The target is a rhodanese domain-containing protein from Saccharomycetaceae.

Target sequence: MWRSCVSVGRAALVGPHRRWLFQSRAVLAAKVYTFEDVRRLVQQPAPGRLLVDVREPEEVQENALPGAVNIPLKSSPGALGLSAEEFRDVFHFDKPPLDSELVFLCARGVRAQTAEELARSYGYEHTGVYPGSIAEWIKRGGETVKKQTKA

Starting minibinder: SITPEELKIEYLKQLKIEAKRLEEIIERFFREMGITDPAEKRRFKSAFMKDIKRKMREEYLRLLRKLQ

A model of the two together, with the target as the first chain:
């Protein structure tokens, strides 16, 4: 996408590849994940790709997607701004690297959109939403697991 | 190549853009979560904006050092 007559240094600072300088989070459209997309992610987990359930823990413990992590939006909206050490102390799993693909879901998709936008403010570039979320997942027969609330 | 002055101008521009975007996101968050207490809203907004502005300042200073 960069013009050939521009120096490499200038391209690196002002081009569309410089996330925080020129990449408005509002300009990047979130990727929309379908039920089938999420089903594939559940069945074929991969490093660097996470399903993130942003419901509060009491909602998640009744039904959760297999392999999804929980980062509650209401109680922890700044979670992705924590240091890696702080994040692990609070959530007991590693903070996703900035190059991770994060797919946000909640009960019906509304909170997931807000969470995705917040993640982009923290520098995550590969974010999307599953708008159908838990409601669609269950309706279409997706597998769920029960999460034990802490000891 | 970009000069330090040009980098500063662009940084200040992006800071204003991001701050405005964050204000909109945070207000939607309060609405969606049912948060109405003014003190809680003010505390949350202040902490969140400070954290994001700090991260942007750190990246700006990193890039500035590479130019000098």
């Amino acid at each position: 996408m960069w013009r050939s007559c521009v120096s490499v240094g200038r391209a690196a600072l002002v081009g569309p590849h410089r996330r925080w300088l020129f990449q408005s989070r509002a300009v990047l459209a979130a990727k929309v994940y379908t039920f089938e997309d999420v089903r594939r992610l559940v069945q074929q987990p991969a490093p660097g790709r996470l399903l993130v359930d942003v419901r509060e823990p009491e909602e998640v413990q009744e039904n959760a997607l297999p392999g999804a992590v929980n980062i509650p939006l209401k109680s922890s909206p700044g979670a992705l701004g924590l240091s890696a050490e702080e994040f692990r102390d609070v959530f007991h799993f590693d903070k996703p690297p900035l190059d991770s693909e994060l797919v946000f879901l909640c009960a019906r998709g509304v909170r997931a959109q807000t969470a995705e936008e917040l993640a982009r403010s923290y520098g995550y570039e590969h974010t999307g939403v599953y708008p159908g979320s838990i409601a669609e997942w269950i309706k279409r027969g997706g597998e769920t697991v029960k999460k034990q609330t802490k000891a | 190549s970009i000069t330090p002055e040009e980098l500063k101008i662009e940084y200040l521009k992006q800071l204003k853009i991001e701050a405005k975007r964050l204000e909109e996101i945070i207000e939607r968050f309060f609405r969606e979560m049912g948060i109405t207490d003014p003190a809680e809203k003010r505390r949350f907004k202040s902490a969140f904006m400070k954290d994001i502005k700090r991260k942007m300042r750190e990246e700006y200073l990193r890039l500035l050092r590479k130019l000098q």

All structures and binding outcomes described here were predicted by computer, and none was measured.

## Trial 1: Positions 52 and 63

Ile52→Phe + Leu63→Glu, both in the binder's second helix, was predicted to destabilize the complex relative to the starting design. Ile52 had rested against the target's Ser121 and Tyr122, and Leu63 against its Trp20. The variant could not be placed reliably on the target, so its contacts offered no explanation, and neither mutation could be blamed alone. The starting design stayed.

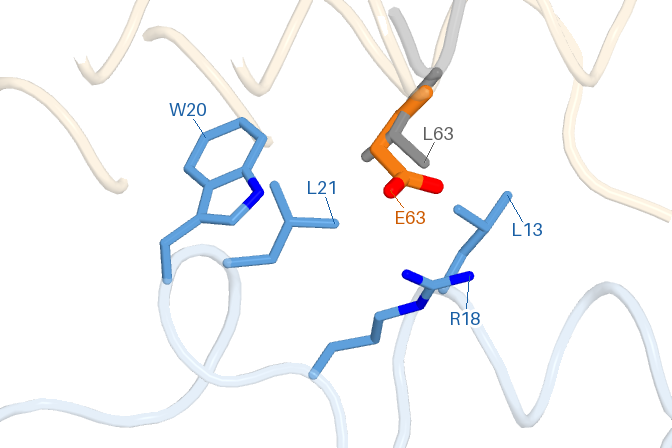
Leu63→Glu, with the variant overlaid on the earlier pose, showing the old side chain in gray, the new one in orange and target Leu13, Arg18, Trp20 and Leu21 in blue. Here and below, any dashes link polar atoms that lie close in one sampled model; only those that persist from model to model count as bonds in the text.

## Trial 2: Position 10

With Glu10→Trp in the first helix, predicted affinity fell sharply, and the mutation was dropped. The glutamate had only grazed the target's Leu21, and no dependable pose emerged for the tryptophan variant. A bulky aromatic ring may be hard to accommodate here, but so light an original contact did not explain so large a loss.

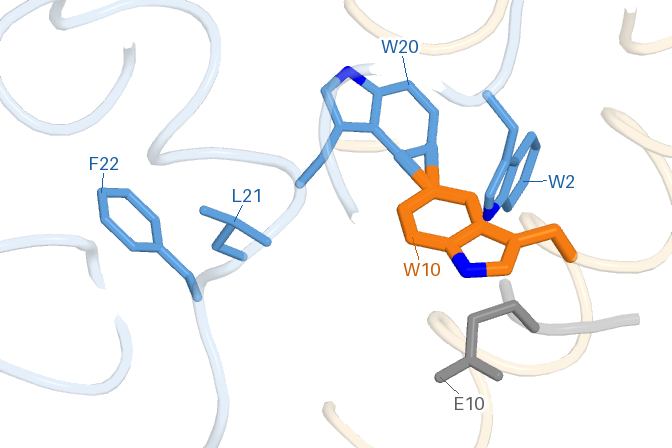
Glu10→Trp with target Trp2, Trp20, Leu21 and Phe22.

## Trial 3: Position 25

Ile25→Arg left predicted binding about the same and was not kept. From the first helix, the isoleucine had packed against the target's Glu117 and Leu118. The arginine instead formed a salt bridge with Glu117, and the binder sat in a different pose. The new charge pair may have roughly repaid the lost nonpolar packing.

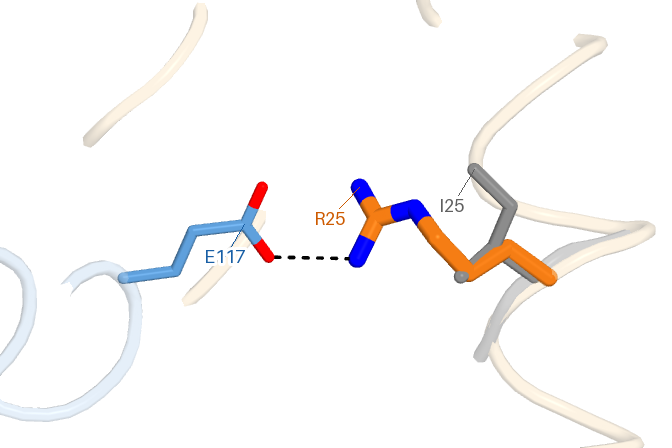
Ile25→Arg beside target Glu117, with the old binder overlaid on the new pose.

## Trial 4: Positions 60 and 67

Near the end of the second helix, Tyr60→Asn + Leu67→Met was predicted to diminish binding. Tyr60 had leaned on the target's Trp20, while Leu67 had no lasting partner. Giving up an aromatic ring beside a tryptophan was a plausible cost, though the variant had no trustworthy pose to confirm it and the two mutations were not separated. Both were discarded.

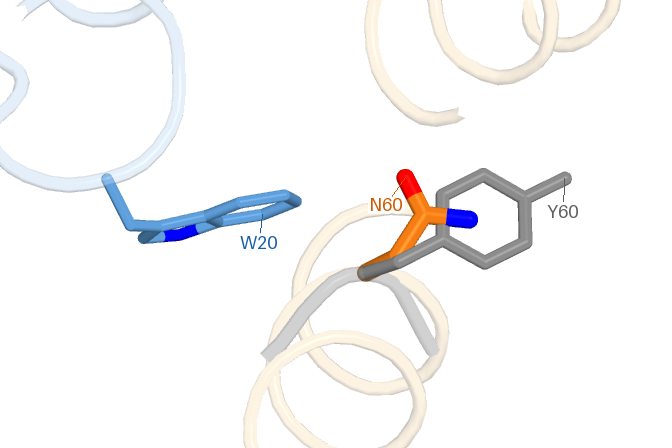
Tyr60→Asn beside target Trp20, with the variant overlaid on the earlier pose.

## Trial 5: Position 44

Phe44→Pro was predicted to destabilize the complex severely, so the starting design remained the best so far. The phenylalanine had covered the target's Pro77, and the variant found no convincing pose. Proline removes that ring and also lacks the backbone NH needed for helical hydrogen bonding, so it probably damaged both the contact and the second helix itself.

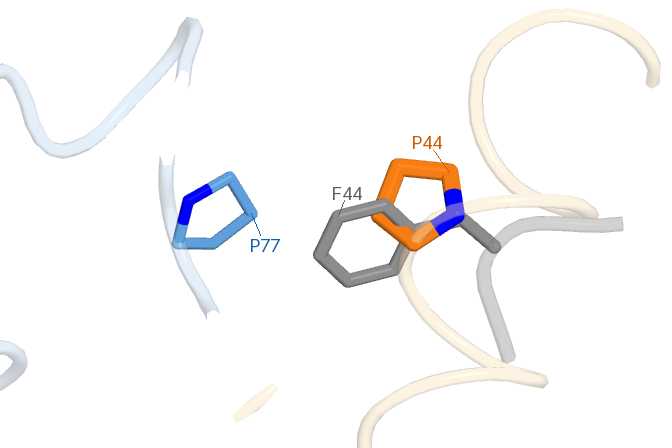
Phe44→Pro beside target Pro77.

## Trial 6: Position 48

Predicted affinity rose with Phe48→Met, which became the best design so far. In the second helix, the phenylalanine had touched the target's Pro77, Gly78, Leu118 and Tyr122. Methionine kept Pro77 and Tyr122, and farther along, the binder's Leu63 gained a contact with target His17. A slimmer, flexible side chain may have fitted this hydrophobic patch more comfortably than a rigid ring, even while touching less of it.

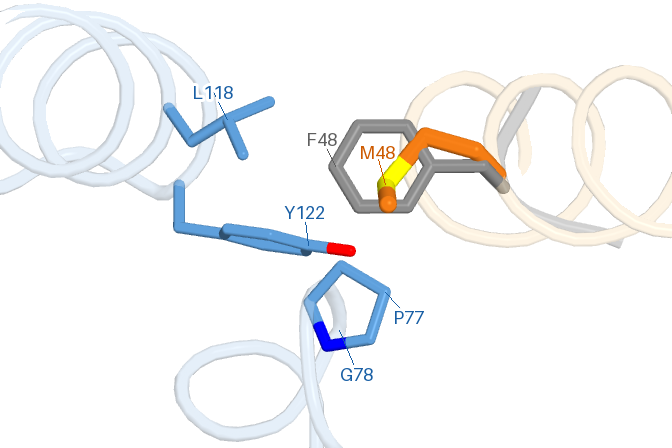
Phe48→Met among target Pro77, Gly78, Leu118 and Tyr122.

## Trial 7: Positions 55 and 63

Added to the Met48 design, Lys55→Ile + Leu63→Glu was predicted to boost binding greatly, and both mutations were carried forward. Lys55 had lain against the target's Tyr122, whereas isoleucine settled on its Gly81. Leu63 had packed against target His17, whereas glutamate only brushed His17, Trp20 and Leu21.

The pose shifted as well. The binder's Glu10 and Gln14 reached target Phe22, with Gln14 leaving Leu21. Its Met48 traded target Tyr122 for Gly78, and its Asp51 lost a hydrogen bond to Tyr122. A nonpolar residue at a packing position and a charged one at the fringe make chemical sense, but the credit belongs to the pair.

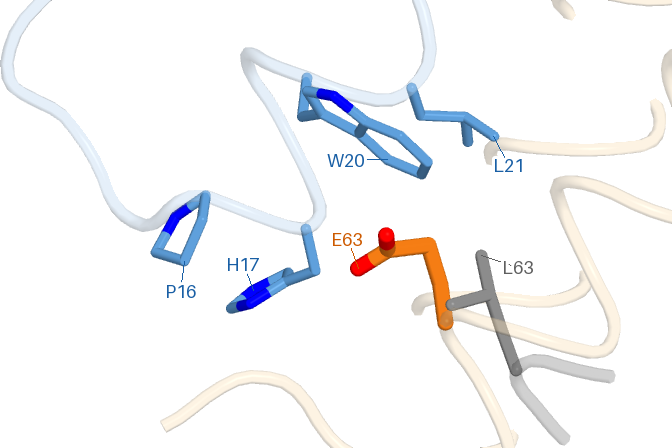
Leu63→Glu with target Pro16, His17, Trp20 and Leu21.

## Trial 8: Positions 18 and 54

Glu18→Asp + Arg54→Leu sent predicted affinity steeply down and was rejected. In the first helix, Glu18 had formed a salt bridge with the target's Arg25, and in a shifted pose the shorter aspartate paired with its Arg19. In the second helix, Arg54 had donated a hydrogen bond to the backbone of target Gly81, which a leucine side chain cannot do. Leu54 found no steady partner, and the binder's Ile55 also lost Gly81.

Releasing that loop may have outweighed the new contacts, from binder Arg28 to target Thr114 and from binder Phe44 and Ala47 to target Trp2.

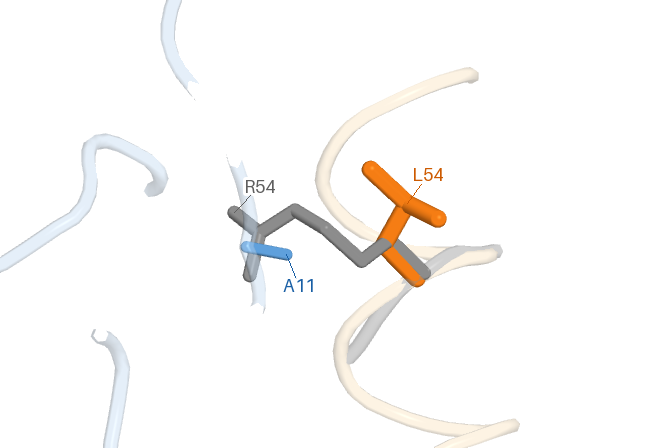
Arg54→Leu near target Ala11, with the old binder overlaid on the new pose.

## Trial 9: Position 28

Arg28→Phe was predicted to diminish binding drastically and was set aside. The arginine, in the first helix, had made a salt bridge with the target's Glu117, while the phenylalanine scarcely reached its Thr114. The binder's Gln14 and Ile52 picked up target Leu21 and Tyr122, respectively, but that packing apparently could not replace the charge pair.

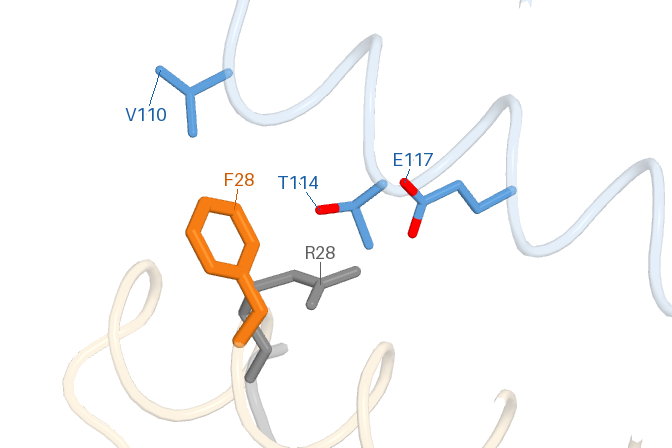
Arg28→Phe with target Val110, Thr114 and Glu117.

## Trial 10: Position 18

Predicted affinity fell with Glu18→Trp, leaving the best design so far unchanged. The tryptophan lay against the target's Ser24 and Ser121, at the price of the glutamate's salt bridge to its Arg25. Two small polar residues probably offered the large ring too little in return.

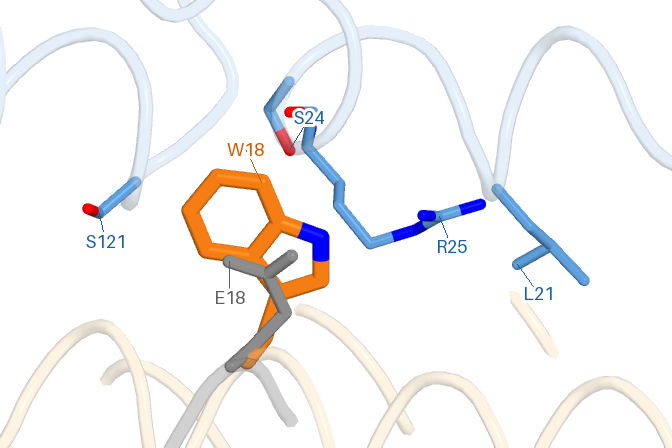
Glu18→Trp with target Leu21, Ser24, Arg25 and Ser121.

## Trial 11: Position 33

Met33→Tyr, late in the first helix, was predicted to destabilize the complex and was not adopted. Methionine had packed along the target's Lys74 and Arg111, and tyrosine kept both while adding Leu73. Elsewhere, the binder's Met56 gained target Phe22, but its Glu10 lost that residue and its Ile55 lost target Gly81. Making room for the tyrosine may have disturbed more useful contacts at a distance.

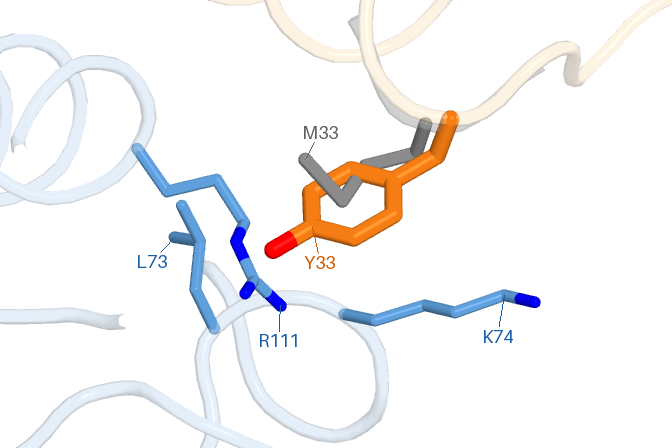
Met33→Tyr with target Leu73, Lys74 and Arg111.

## Trial 12: Position 52

On its own, Ile52→Phe was predicted to stabilize the complex, and it joined Met48, Ile55 and Glu63 in the best design so far. Isoleucine had been touching the target's Ser121, while phenylalanine met its Tyr122. Contact between aromatic rings probably supplied the gain, although the binder's Gln14 lost target Phe22.

The design now held both mutations that had fared badly together in trial 1. Their value apparently depended on the residues at binder positions 48 and 55.

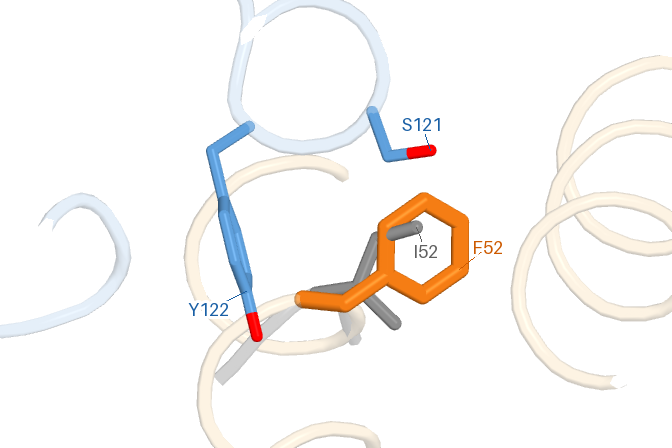
Ile52→Phe beside target Ser121 and Tyr122.

## Trial 13: Position 33 again

Met33→Phe made no appreciable difference to predicted affinity, so methionine stayed. Like tyrosine, phenylalanine retained the target's Lys74 and Arg111 and added Leu73. The binder's Asp51 also came close to the like-charged target Glu86, perhaps offsetting the extra packing. Tyrosine's hydroxyl may have been the earlier problem, although the two rings were tried in different backgrounds.

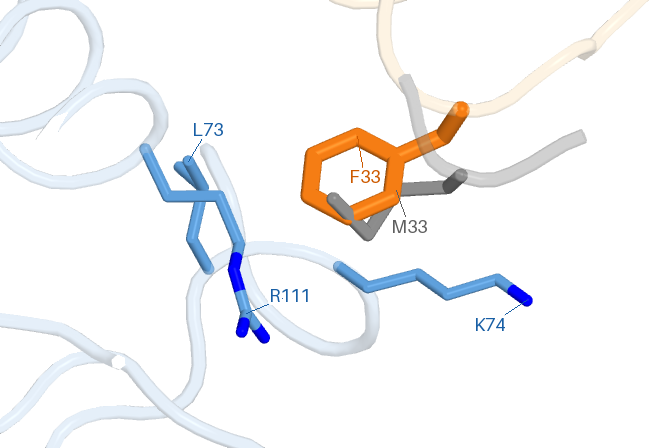
Met33→Phe with target Leu73, Lys74 and Arg111.

## Trial 14: Positions 1 and 44

Predicted binding held level with Ser1→Asn + Phe44→Tyr, and neither was retained. The binder's first residue made no stable contact in either form. Tyr44 preserved the ring's packing against target Pro77 and added a hydrogen bond to the backbone of target Lys74, while binder Arg21 was no longer close to target Arg120. These changes looked helpful, but a new hydrogen bond may do little more than replace one with water.

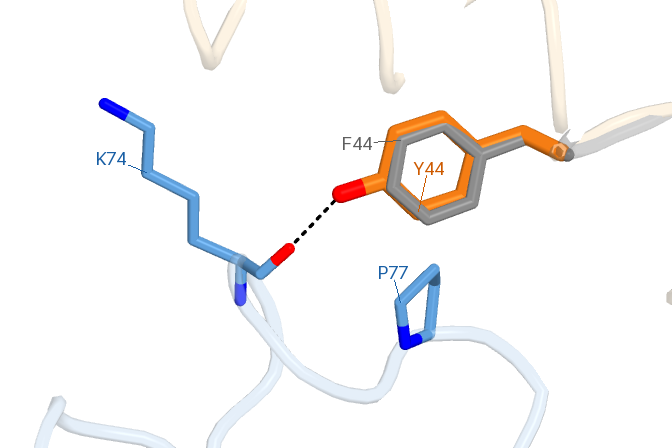
Phe44→Tyr beside target Lys74 and Pro77.

## Trial 15: Positions 10 and 32

Glu10→Asp + Glu32→Phe, both in the first helix, was predicted to diminish binding and was dropped. Glu10 had rested on the target's Leu21 and Phe22, whereas aspartate touched Trp20 and hydrogen-bonded to the Leu21 backbone. Phe32 exchanged the glutamate's hydrogen bond with target Thr114 for packing against Val110 and Arg111.

The binder's Leu7 and Met33 gained target Leu21 and Leu73, respectively, but its Asp51 approached target Glu86. That repulsion or the lost Thr114 bond may have mattered, though neither mutation was tested alone.

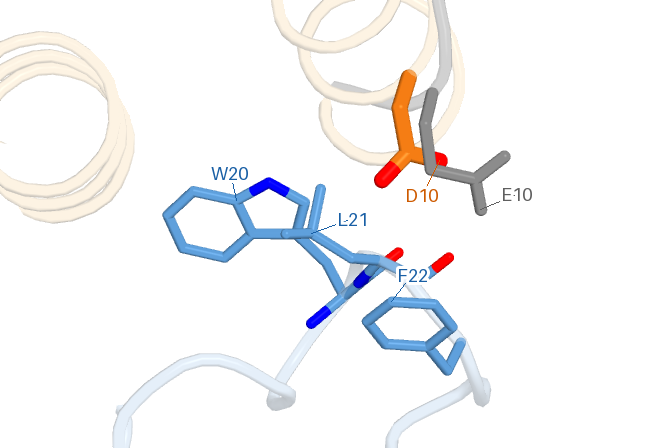
Glu10→Asp with target Trp20, Leu21 and Phe22.

## Trial 16: Position 1

Ser1→Met left predicted affinity essentially unchanged, and serine remained. Neither side chain engaged the target consistently from the loop at the binder's N-terminus, which probably explains why the added hydrophobic surface brought nothing.

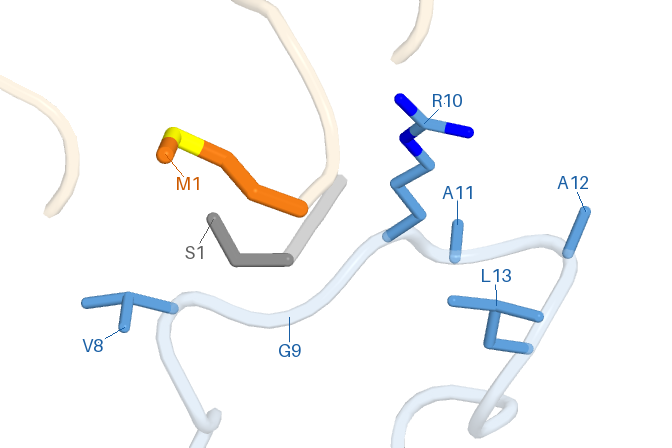
Ser1→Met with the target stretch from Val8 to Leu13.

## Trial 17: Positions 18 and 59

The double charge reversal Glu18→Arg + Glu59→Lys was predicted to be about neutral for binding and was not carried forward. By now Glu18 only skimmed the target's Ser24, Arg25 and Ala26, so there may have been little to lose, and arginine merely grazed its Trp20.

In the second helix, Lys59 turned a faint contact with target Trp20 into packing and formed a salt bridge with target Glu125. The binder's Arg21 also left target Arg120 to pair with Glu117. The contacts did not explain why these new pairs brought no benefit.

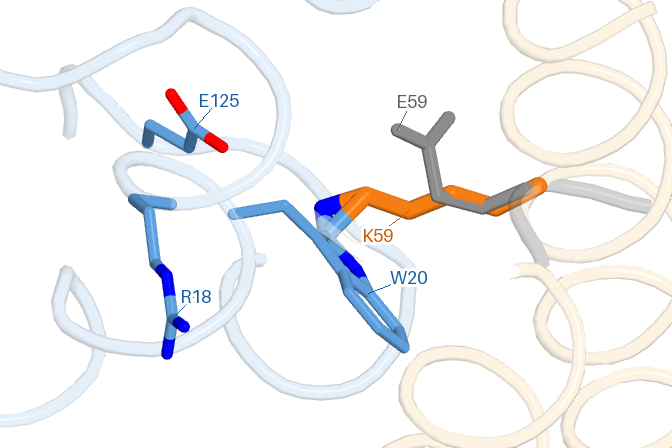
Glu59→Lys with target Arg18, Trp20 and Glu125.

## Trial 18: Positions 52 and 56

With Phe52→Ser + Met56→Leu, predicted affinity plunged, and the pair was rejected. Serine still touched the target's Tyr122 but offered much less surface than the ring. Met56 had reached target Trp20, a contact that the shorter, branched leucine did not hold. Either loss of hydrophobic packing, or both, could have been responsible.

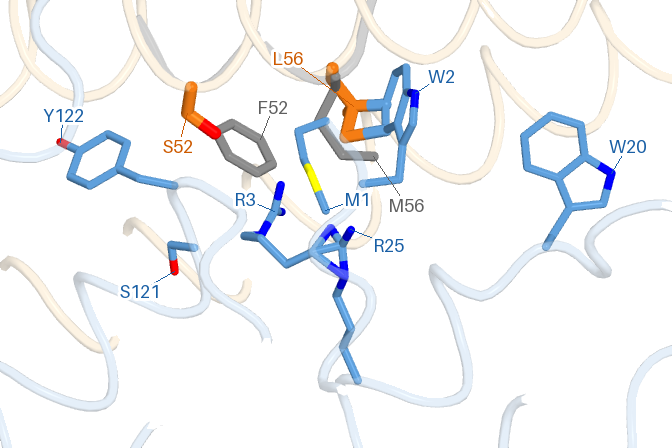
Phe52→Ser + Met56→Leu with target residues including Trp20, Arg25, Ser121 and Tyr122.

## What this target wants from a binder

The best design overall came from trial 12. It carried Phe48→Met + Ile52→Phe + Lys55→Ile + Leu63→Glu, had a confidently modelled interface and was predicted to bind far better than the start.

Final sequence: SITPEELKIEYLKQLKIEAKRLEEIIERFFREMGITDPAEKRRFKSAMMKDFKRIMREEYLRELRKLQ

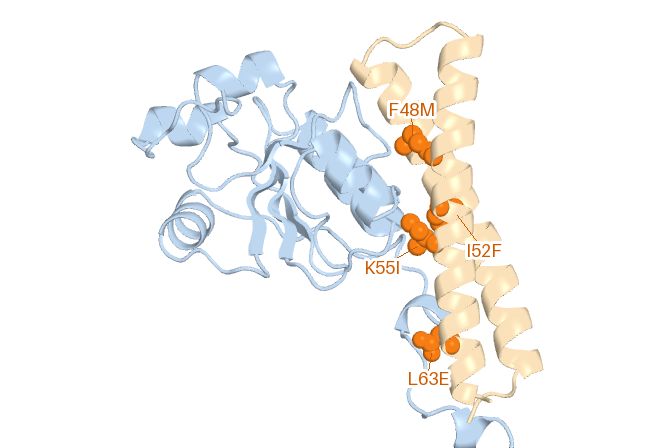
The final complex, with the target in pale blue, the binder in pale orange and the side chains that differ from the start as orange spheres.

On the binder's second helix, the predictions favored a largely nonpolar face: an aromatic ring at 44 for target Pro77, methionine at 48 for Pro77, Gly78 and Leu118, and phenylalanine at 52 for Tyr122. Paired mutations also supported, less directly, binder Arg54 and Ile55 at target Gly81, binder Met56 at target Trp20, and glutamate at the peripheral position 63.

On the first helix, they favored a mixed surface. The clearest polar need was binder Arg28 opposite target Glu117, with weaker evidence for binder Glu32 at target Thr114. Glutamate fared best at position 10, beside target Leu21 and Phe22, and methionine or phenylalanine suited 33. The binder's Ile25 and Phe29 supplied further packing, although arginine was tolerated at 25 and position 29 was never varied.

The predictions argued against proline at binder position 44, tryptophan at 10 or 18, tyrosine at 33, a ring in place of Arg28, and shortening 52 and 56 together. Extra contacts often failed to raise predicted affinity, so each mutation is best judged within the whole design that carries it.